Side-chain changes in a nanobody directed at a YjbQ family protein

The starting design was a 122-residue nanobody modelled against a helix and the neighbouring loops of its target, a YjbQ family protein.

Target sequence: MTTTMPITLELQTQSAKEVVDITARVEALIGGASGGSCHLFLRQTTAGLMVVTNETGVPEDIMDILQTLTPPIAFRHDSRAHVAAHFLSALVGPSVHVPVRDGKLALGEFQRIVLMEFEGPRRREVEMRLLADA

Starting nanobody sequence: QVQLQESGGGLVQPGGSLRLSCAASGFTFSDYWMYWVRQAPGEGREWVSVILPDGDEKYYADSVKGRFTIARDNVKNTLYLLMDSLKSDDTAVYYCAAKYSDIFGPGKRIHWGQGTQVTVSS

Predicted starting complex, target first:
């Protein structure tokens, strides 16, 4: 199966801070691609994309750890929470790449692709591209 | 053993509607990601839509978003594609496809139907 790219994943987050596992959605969309690389790019600046462990409670602990990283400095912007969301988005980054092998994401046993919501609830758009091997 | 049989294709005028069906047998339908894929003459296969096993998560190619609706009936083991506002660019053979939805198992092959022709012309 050949998938026409790019594809936009539209996601609705439900909470102010949230970890959303999008792995199954991404794998369904790669279809039968035999090889290459899956590239994901989040189009907003108050959330991020990561590959993290799915071990029980750990993704949520990672979110909590990230929330402690806003240092007590003077901000020009009038909303500390909003700036913190932008900071974490920039720190985590908007993109991931995952190898594709035999119609699957070539993830390790515990790896998951997650959207990290820092300022929800909100509609989020993740652009997906599949770059085939030459 | 695995069988996918498409139906509902035909000739339709621009702006018209069609409903495609795909009858599935030989596997546990509710455990599979289900796809519509199309192929225009001289072109590669183009993904159209996918629906996840619970029927609530659906994704569409940008070229059909807002015009096509995918649905599945896990009791009747049937996949549907409701096509509205058809354009000449939608002319293609439409295939039903199925892939086992286990992210963590061994790689699974895709099963394909025979296809049904959709022709949009005035």
């Amino acid at each position: 199966m050949t998938t026409t790219m790019p594809i936009t994943l539209e996601l609705q987050t439900q909470s102010a801070k949230e970890v959303v596992d999008i792995t199954a959605r991404v794998e369904a969309l790669i279809g039968g691609a035999s090889g290459g690389s899956c590239h994901l790019f989040l189009r907003q600046t108050t959330a991020g994309l990561m590959v993290v462990t799915n071990e029980t409670g750990v993704p949520e602990d990672i979110m909590d750890i990230l929330q402690t990283l806003t240092p007590p400095i003077a901000f020009r912007h009038d909303s500390r929470a909003h700036v913190a969301a932008h900071f974490l988005s920039a720190l985590v980054g908007p993109s991931v790449h995952v190898p594709v092998r035999d119609g699957k994401l070539a993830l390790g046993e515990f790896q998951r692709i997650v959207l990290m919501e820092f300022e929800g609830p909100r509609r989020r758009e993740v652009e997906m591209r599949l770059l085939a091997d030459a | 053993q695995v069988q996918l049989q498409e139906s509902g294709g035909g000739l339709v005028q621009p702006g018209g509607s069609l409903r495609l069906s795909c009858a599935a047998s030989g596997f546990t339908f509710s455990d599979y990601w289900m796809y519509w894929v199309r192929q225009a003459p001289g072109e590669g296969r183009e993904w159209v839509s996918v629906i996840l096993p619970d029927g609530d998560e659906k994704y569409y190619a940008d070229s059909v978003k807002g015009r096509f609706t995918i649905a599945r009936d896990n009791v009747k083991n049937t996949l549907y594609l409701l096509m509205d506002s058809l354009k000449s660019d939608d002319t293609a053979v439409y295939y039903c496809a199925a892939k086992y939805s286990d992210i963590f198992g061994p790689g699974k092959r895709i099963h394909w139907g025979q296809g049904t022709q959709v022709t949009v012309s005035s």

Residues are numbered sequentially along each chain, not by an antibody scheme. The nanobody's CDR1 and CDR2 lay against the target helix running from Thr23 to Ile30, while CDR3 reached from that helix to the loop around target Lys104. Framework residues met the target's N-terminal stretch. All structures and binding outcomes described here were computed, not measured.

The first trial made the change Lys99→Tyr in CDR3, where the lysine hydrogen-bonded to the backbone of target Gly31 and Gly103. The change was predicted to harm binding, and the starting design remained the current lead. The variant could not be placed reliably, but a rigid ring probably could not reproduce the bonds made by the flexible lysine.

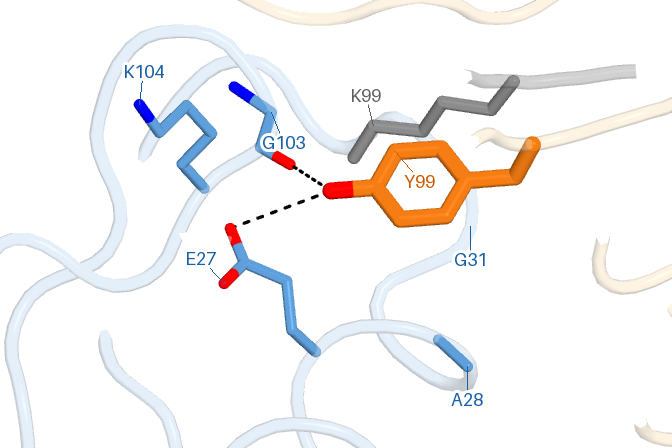
Lys99→Tyr, with the old side chain in gray, the new one in orange, and target residues including Glu27, Gly31 and Gly103 in blue. These views use one predicted model apiece and draw its polar contacts as dashes; the description keeps to bonds found in a majority of the models.

The Trp33→Phe variant altered a CDR1 residue that rested against target Glu27 and Ala28. It was predicted to be much the stronger binder and became the current lead. Phe33 kept both contacts and added target Ala24. Elsewhere, nanobody Leu52 met target Arg25, and nanobody Lys99 gained a salt bridge and a backbone hydrogen bond with target Glu27. The smaller ring may have let the surrounding loops settle against the helix.

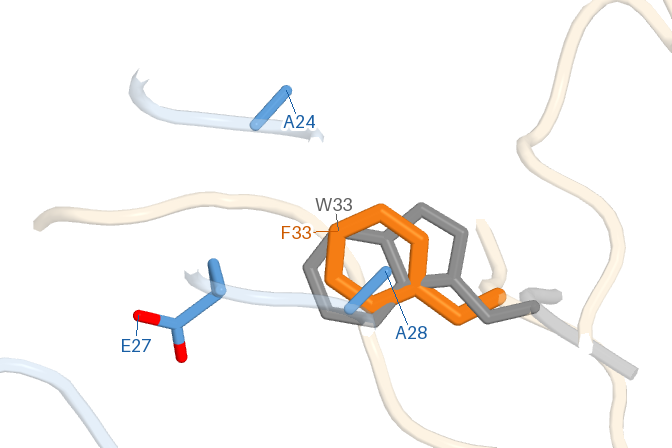
Trp33→Phe beside target Ala24, Glu27 and Ala28.

Next came Val50→Trp in CDR2, where the valine only grazed target Ala28 and Leu29. Predicted binding was severely impaired, and the valine stayed. No dependable arrangement of the complex emerged, though a likely explanation is that the space beside the helix could not hold an indole ring.

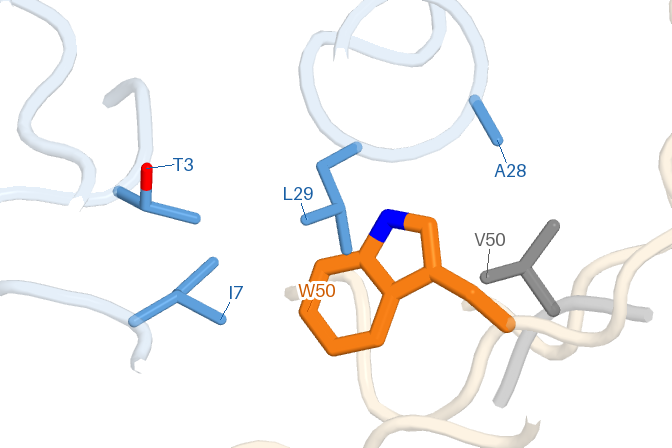
Val50→Trp with target Thr3, Ile7, Ala28 and Leu29.

Phe33→Val replaced the ring that spanned target Ala24, Glu27 and Ala28. Against the current lead, modelled binding was far weaker, so the change was dropped. Of those target residues, Val33 reached only Ala28, suggesting that a hydrophobic side chain also needed enough length to cover this face of the helix.

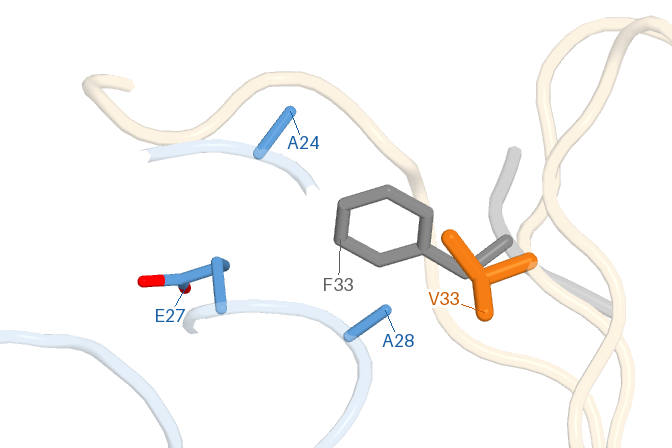
Phe33→Val beside target Ala24, Glu27 and Ala28.

Ile103→Leu altered a CDR3 residue that touched target Thr23 and made a backbone hydrogen bond to target Lys104. Binding was expected to hold about level, and the isoleucine was retained. Leu103 preserved both interactions and also met target Glu27 and Arg112. The added contacts brought no evident gain, and the two similarly sized aliphatic residues appeared interchangeable.

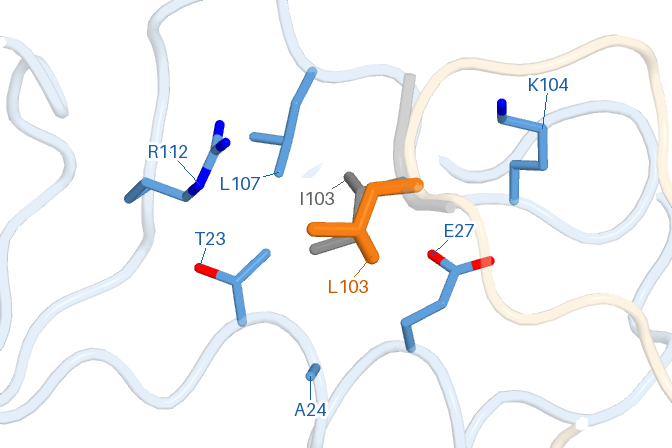
Ile103→Leu among target Thr23, Glu27, Lys104 and Arg112.

Phe33→Glu put an acid where the ring lay over target Ala24, Glu27 and Ala28. Compared with the current lead, the variant was predicted to be a far weaker binder and was set aside. Its position on the target was uncertain. A carboxylate would plausibly be a poor partner for the target's alanines and could be repelled by its Glu27.

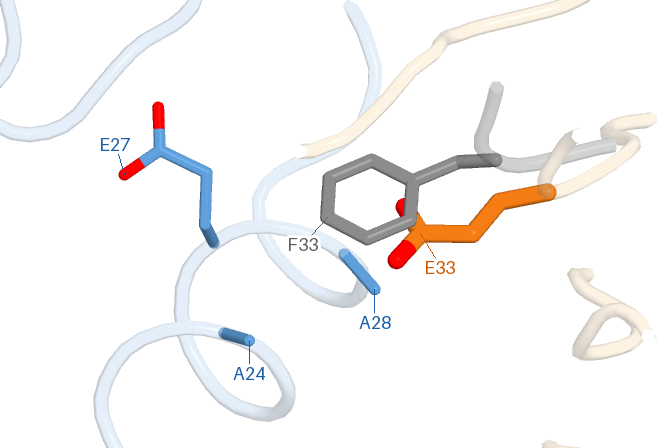
Phe33→Glu beside target Ala24, Glu27 and Ala28.

Gly107→Pro changed a CDR3 glycine that made only glancing contact with target Asp102 and Lys104. The change was computed to benefit binding and was carried forward. Pro107 settled against both residues, although nanobody Ile110 lost its contact with target Gly32. The gain probably came from supplying a side chain to meet the target loop where glycine had none.

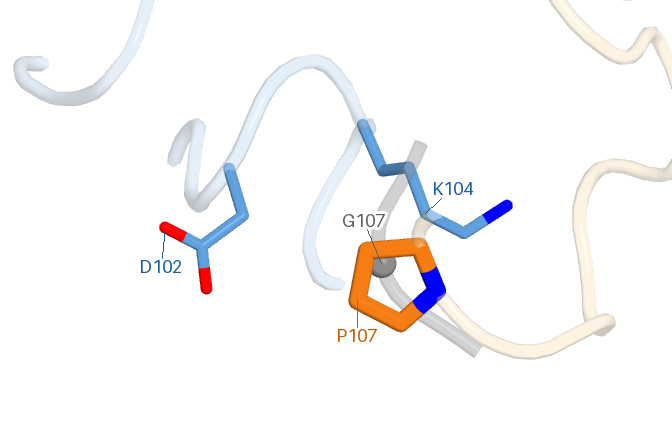
Gly107→Pro next to target Asp102 and Lys104.

The Tyr59→Asp variant was built from this new lead, in which the CDR2 tyrosine lay against target Leu9 and Leu29. It was predicted to bind neither appreciably more nor less strongly, and was not adopted. Asp59 still touched target Leu29 and formed a salt bridge with target Arg25, but nanobody Glu57 lost its own bridge to that arginine. One ion pair seemed simply to have replaced another.

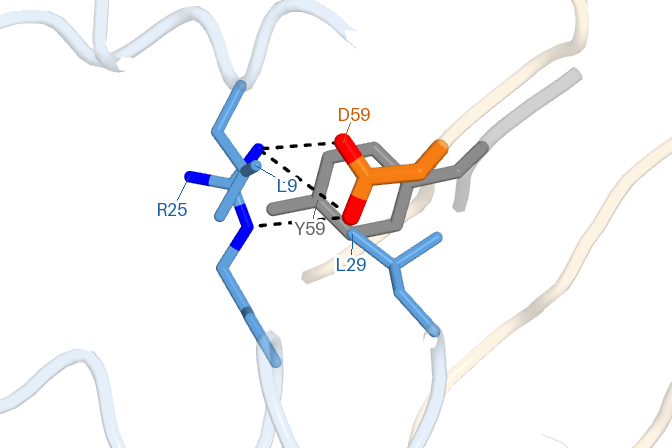
Tyr59→Asp with target Leu9, Arg25 and Leu29.

Phe104→Tyr added a hydroxyl to a CDR3 ring that contacted target Glu109 and Arg112. Predicted binding improved, and the variant became the current lead. Tyr104 lay along target Gly108, Glu109 and Phe110 and hydrogen-bonded to target Arg112 and the backbone of target Gln111, while nanobody Ile103 lost contact with target Ala24. The hydroxyl probably anchored the ring to polar partners without sacrificing its aromatic surface.

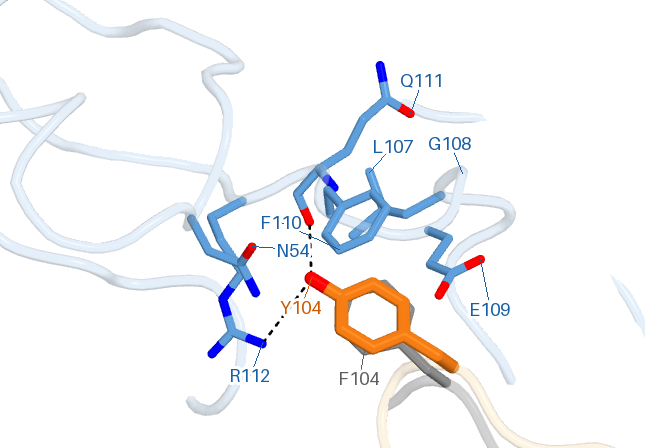
Phe104→Tyr with target Asn54 and the target segment from Leu107 to Arg112.

Phe33→Trp restored the original residue where phenylalanine covered target Ala24, Glu27 and Ala28. Relative to the current lead, computed binding was far weaker, and Phe33 stayed. The tryptophan touched the same residues, and CDR3 even gained contacts with target Ala24 and Arg112. However, nanobody Val50 and Leu52 lost contact with target Ala28 and Ala24, respectively, and nanobody Tyr59 lost a hydrogen bond to target Arg25. The larger ring may have held CDR2 away from the helix.

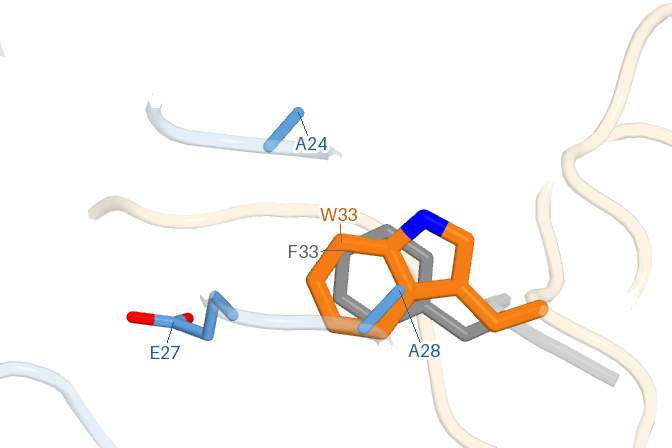
Phe33→Trp beside target Ala24, Glu27 and Ala28.

Ile103→Arg introduced a positive charge where the isoleucine touched target Thr23 and Glu27 and bonded through its backbone to target Lys104. Binding was expected to fall sharply, and the change was discarded. Arg103 kept the backbone bond, formed a salt bridge with target Glu27 and hydrogen-bonded to the backbone of target Leu107 and Gly108, but it lay near the like charge of target Arg112. Nanobody Lys99 lost its bridge to target Glu27, and nanobody Tyr59 its bond to target Arg25. Repulsion and these losses probably outweighed the new bonds.

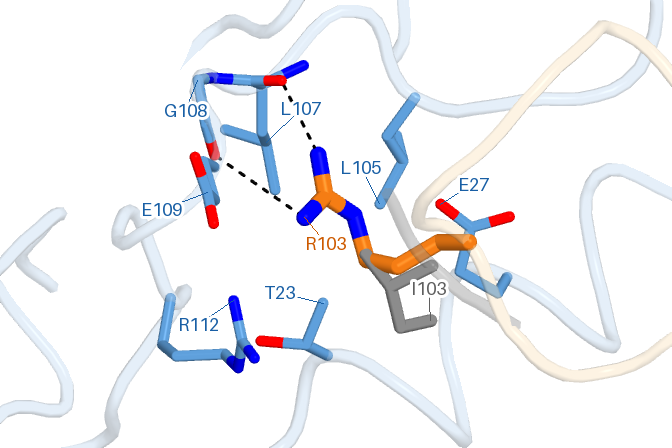
Ile103→Arg among target Thr23, Glu27, Leu107, Gly108 and Arg112.

Tyr59→Asp was then tried on the lead carrying Tyr104, in which Tyr59 hydrogen-bonded to target Arg25 and leaned on both it and target Leu29. The variant was predicted to be about as good a binder, and the tyrosine remained. Asp59 again kept contact with target Leu29 and took over the bridge to target Arg25 from nanobody Glu57, while nanobody Leu52 and Lys99 lost some contact with the helix. As before, the exchange appeared to offer no net advantage.

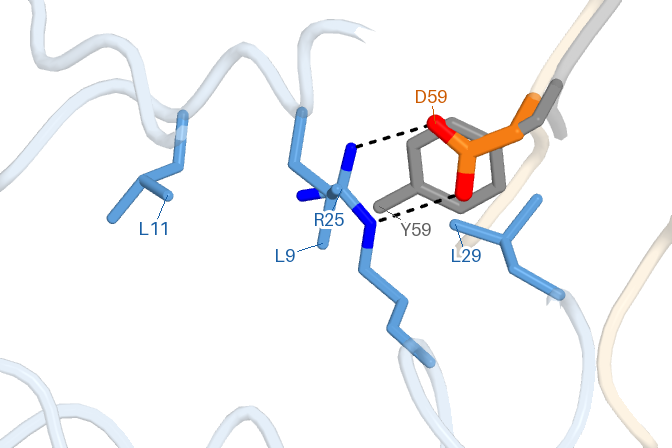
Tyr59→Asp with target Leu9, Leu11, Arg25 and Leu29.

Phe33→Gln substituted a neutral polar side chain for the ring on target Ala24, Glu27 and Ala28. The change was predicted to be very harmful to binding and was not kept. Gln33 touched only target Ala28. Nanobody Leu52 and Tyr59 lost interactions with target Arg25, and nanobody Lys99 lost its packing against target Glu27. A flexible amide apparently could not supply the flat, nonpolar surface that helped seat these neighbours.

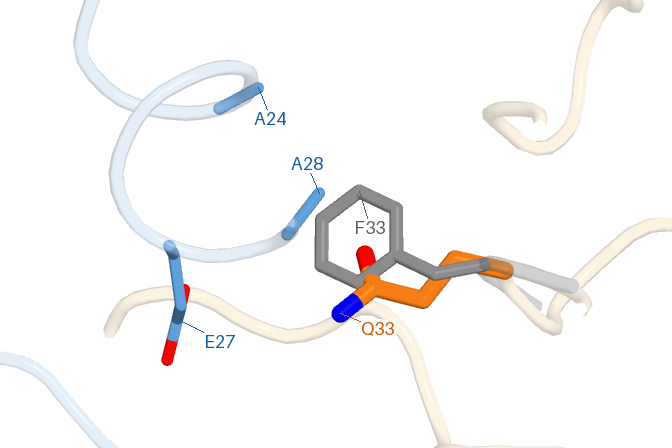
Phe33→Gln beside target Ala24, Glu27 and Ala28.

The Pro107→Ile variant replaced the proline resting on target Asp102 and Lys104. Its predicted binding was about equal to that of the current lead, which kept the proline. Ile107 met the same residues, although nanobody Phe33 lost contact with target Ala24 and nanobody Lys99 lost its bridge to target Glu27. The tie suggested that side-chain contact mattered more here than the backbone rigidity peculiar to proline.

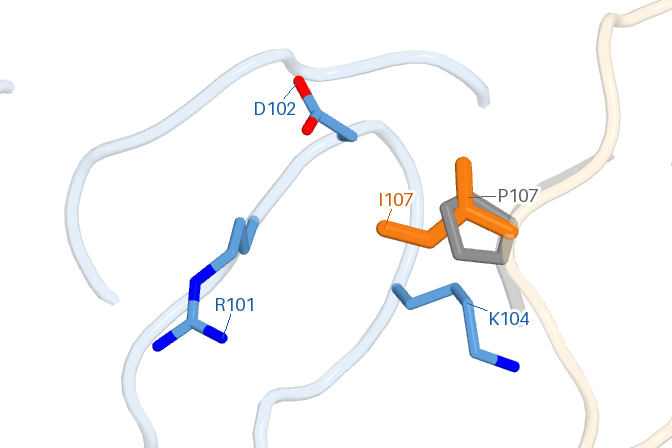
Pro107→Ile next to target Arg101, Asp102 and Lys104.

Ile103→Glu placed a negative charge at the position that touched target Thr23 and Glu27 and made a backbone bond to target Lys104. Modelled binding was greatly impaired, and the isoleucine stayed. Glu103 kept the backbone bond and formed a salt bridge with target Arg112, but lay against target Glu27. Nanobody Tyr104 also lost its contact with target Gly108 and its bond to target Gln111. Bringing two acids together and disturbing the tyrosine probably cost more than the bridge returned.

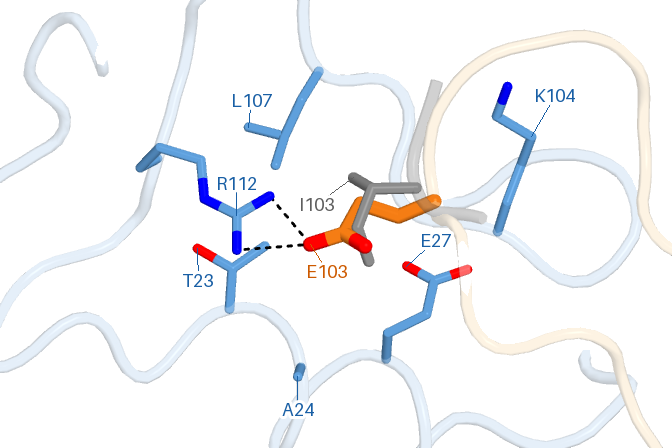
Ile103→Glu among target Thr23, Glu27, Lys104 and Arg112.

Leu52→Tyr enlarged a CDR2 residue nestled against target Ala24, Arg25 and Ala28. Against the current lead, predicted binding was far weaker, and the leucine was retained. The variant could not be positioned with any certainty, so crowding of the helix by the longer, rigid side chain remained only a plausible explanation.

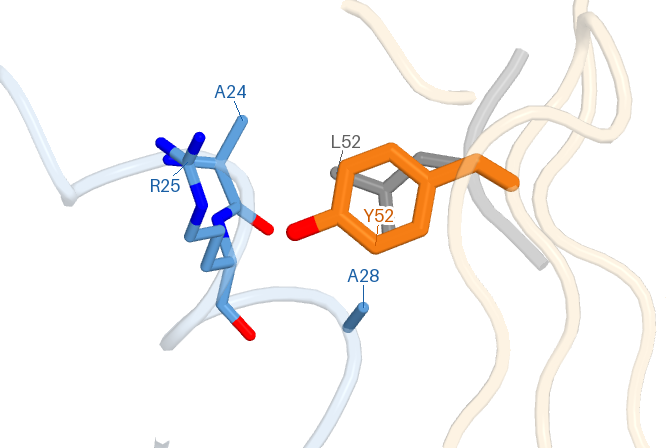
Leu52→Tyr beside target Ala24, Arg25 and Ala28.

The best design overall combined Trp33→Phe, Gly107→Pro and Phe104→Tyr. It was predicted to bind far better than the starting design, and its interface was modelled with confidence.

Final nanobody sequence: QVQLQESGGGLVQPGGSLRLSCAASGFTFSDYFMYWVRQAPGEGREWVSVILPDGDEKYYADSVKGRFTIARDNVKNTLYLLMDSLKSDDTAVYYCAAKYSDIYGPPKRIHWGQGTQVTVSS

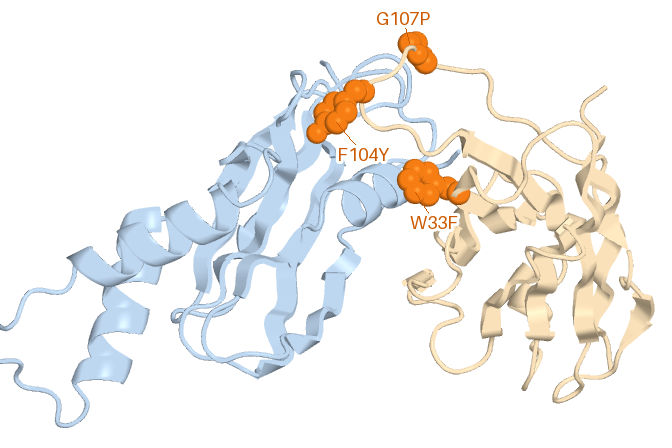
The whole final complex, with the target in pale blue, the nanobody in pale orange and the side chains that differ from the start as orange spheres.

Against this target, the predictions favour a closely fitted nonpolar surface over the helix around target Ala24 and Ala28. Nanobody position 33 did best with phenylalanine, while the larger, smaller, polar and acidic alternatives tried all fared much worse. Nanobody Val50 and Leu52 completed that surface, and neither tolerated the bulky aromatic tried in its place. Around it, the modelled interface paired nanobody Lys99 with target Glu27 and nearby backbone, a role for which tyrosine seemed less suited. Target Arg25 took an acidic partner from nanobody position 57 or 59, with no gain from offering both.

In CDR3, the predictions favour an uncharged aliphatic residue, isoleucine or leucine, at position 103, a tyrosine able to hydrogen-bond at 104, and proline or isoleucine at 107 to meet the target loop. The backbone bonds to target Lys104 and the contacts of nanobody Tyr35, Trp47 and Trp112 also formed part of the final interface, although their importance was not tested. The changes to avoid are extra bulk against the helix and a charge of either sign at nanobody position 103, between target Glu27 and Arg112, where each new salt bridge came with the loss of existing interactions.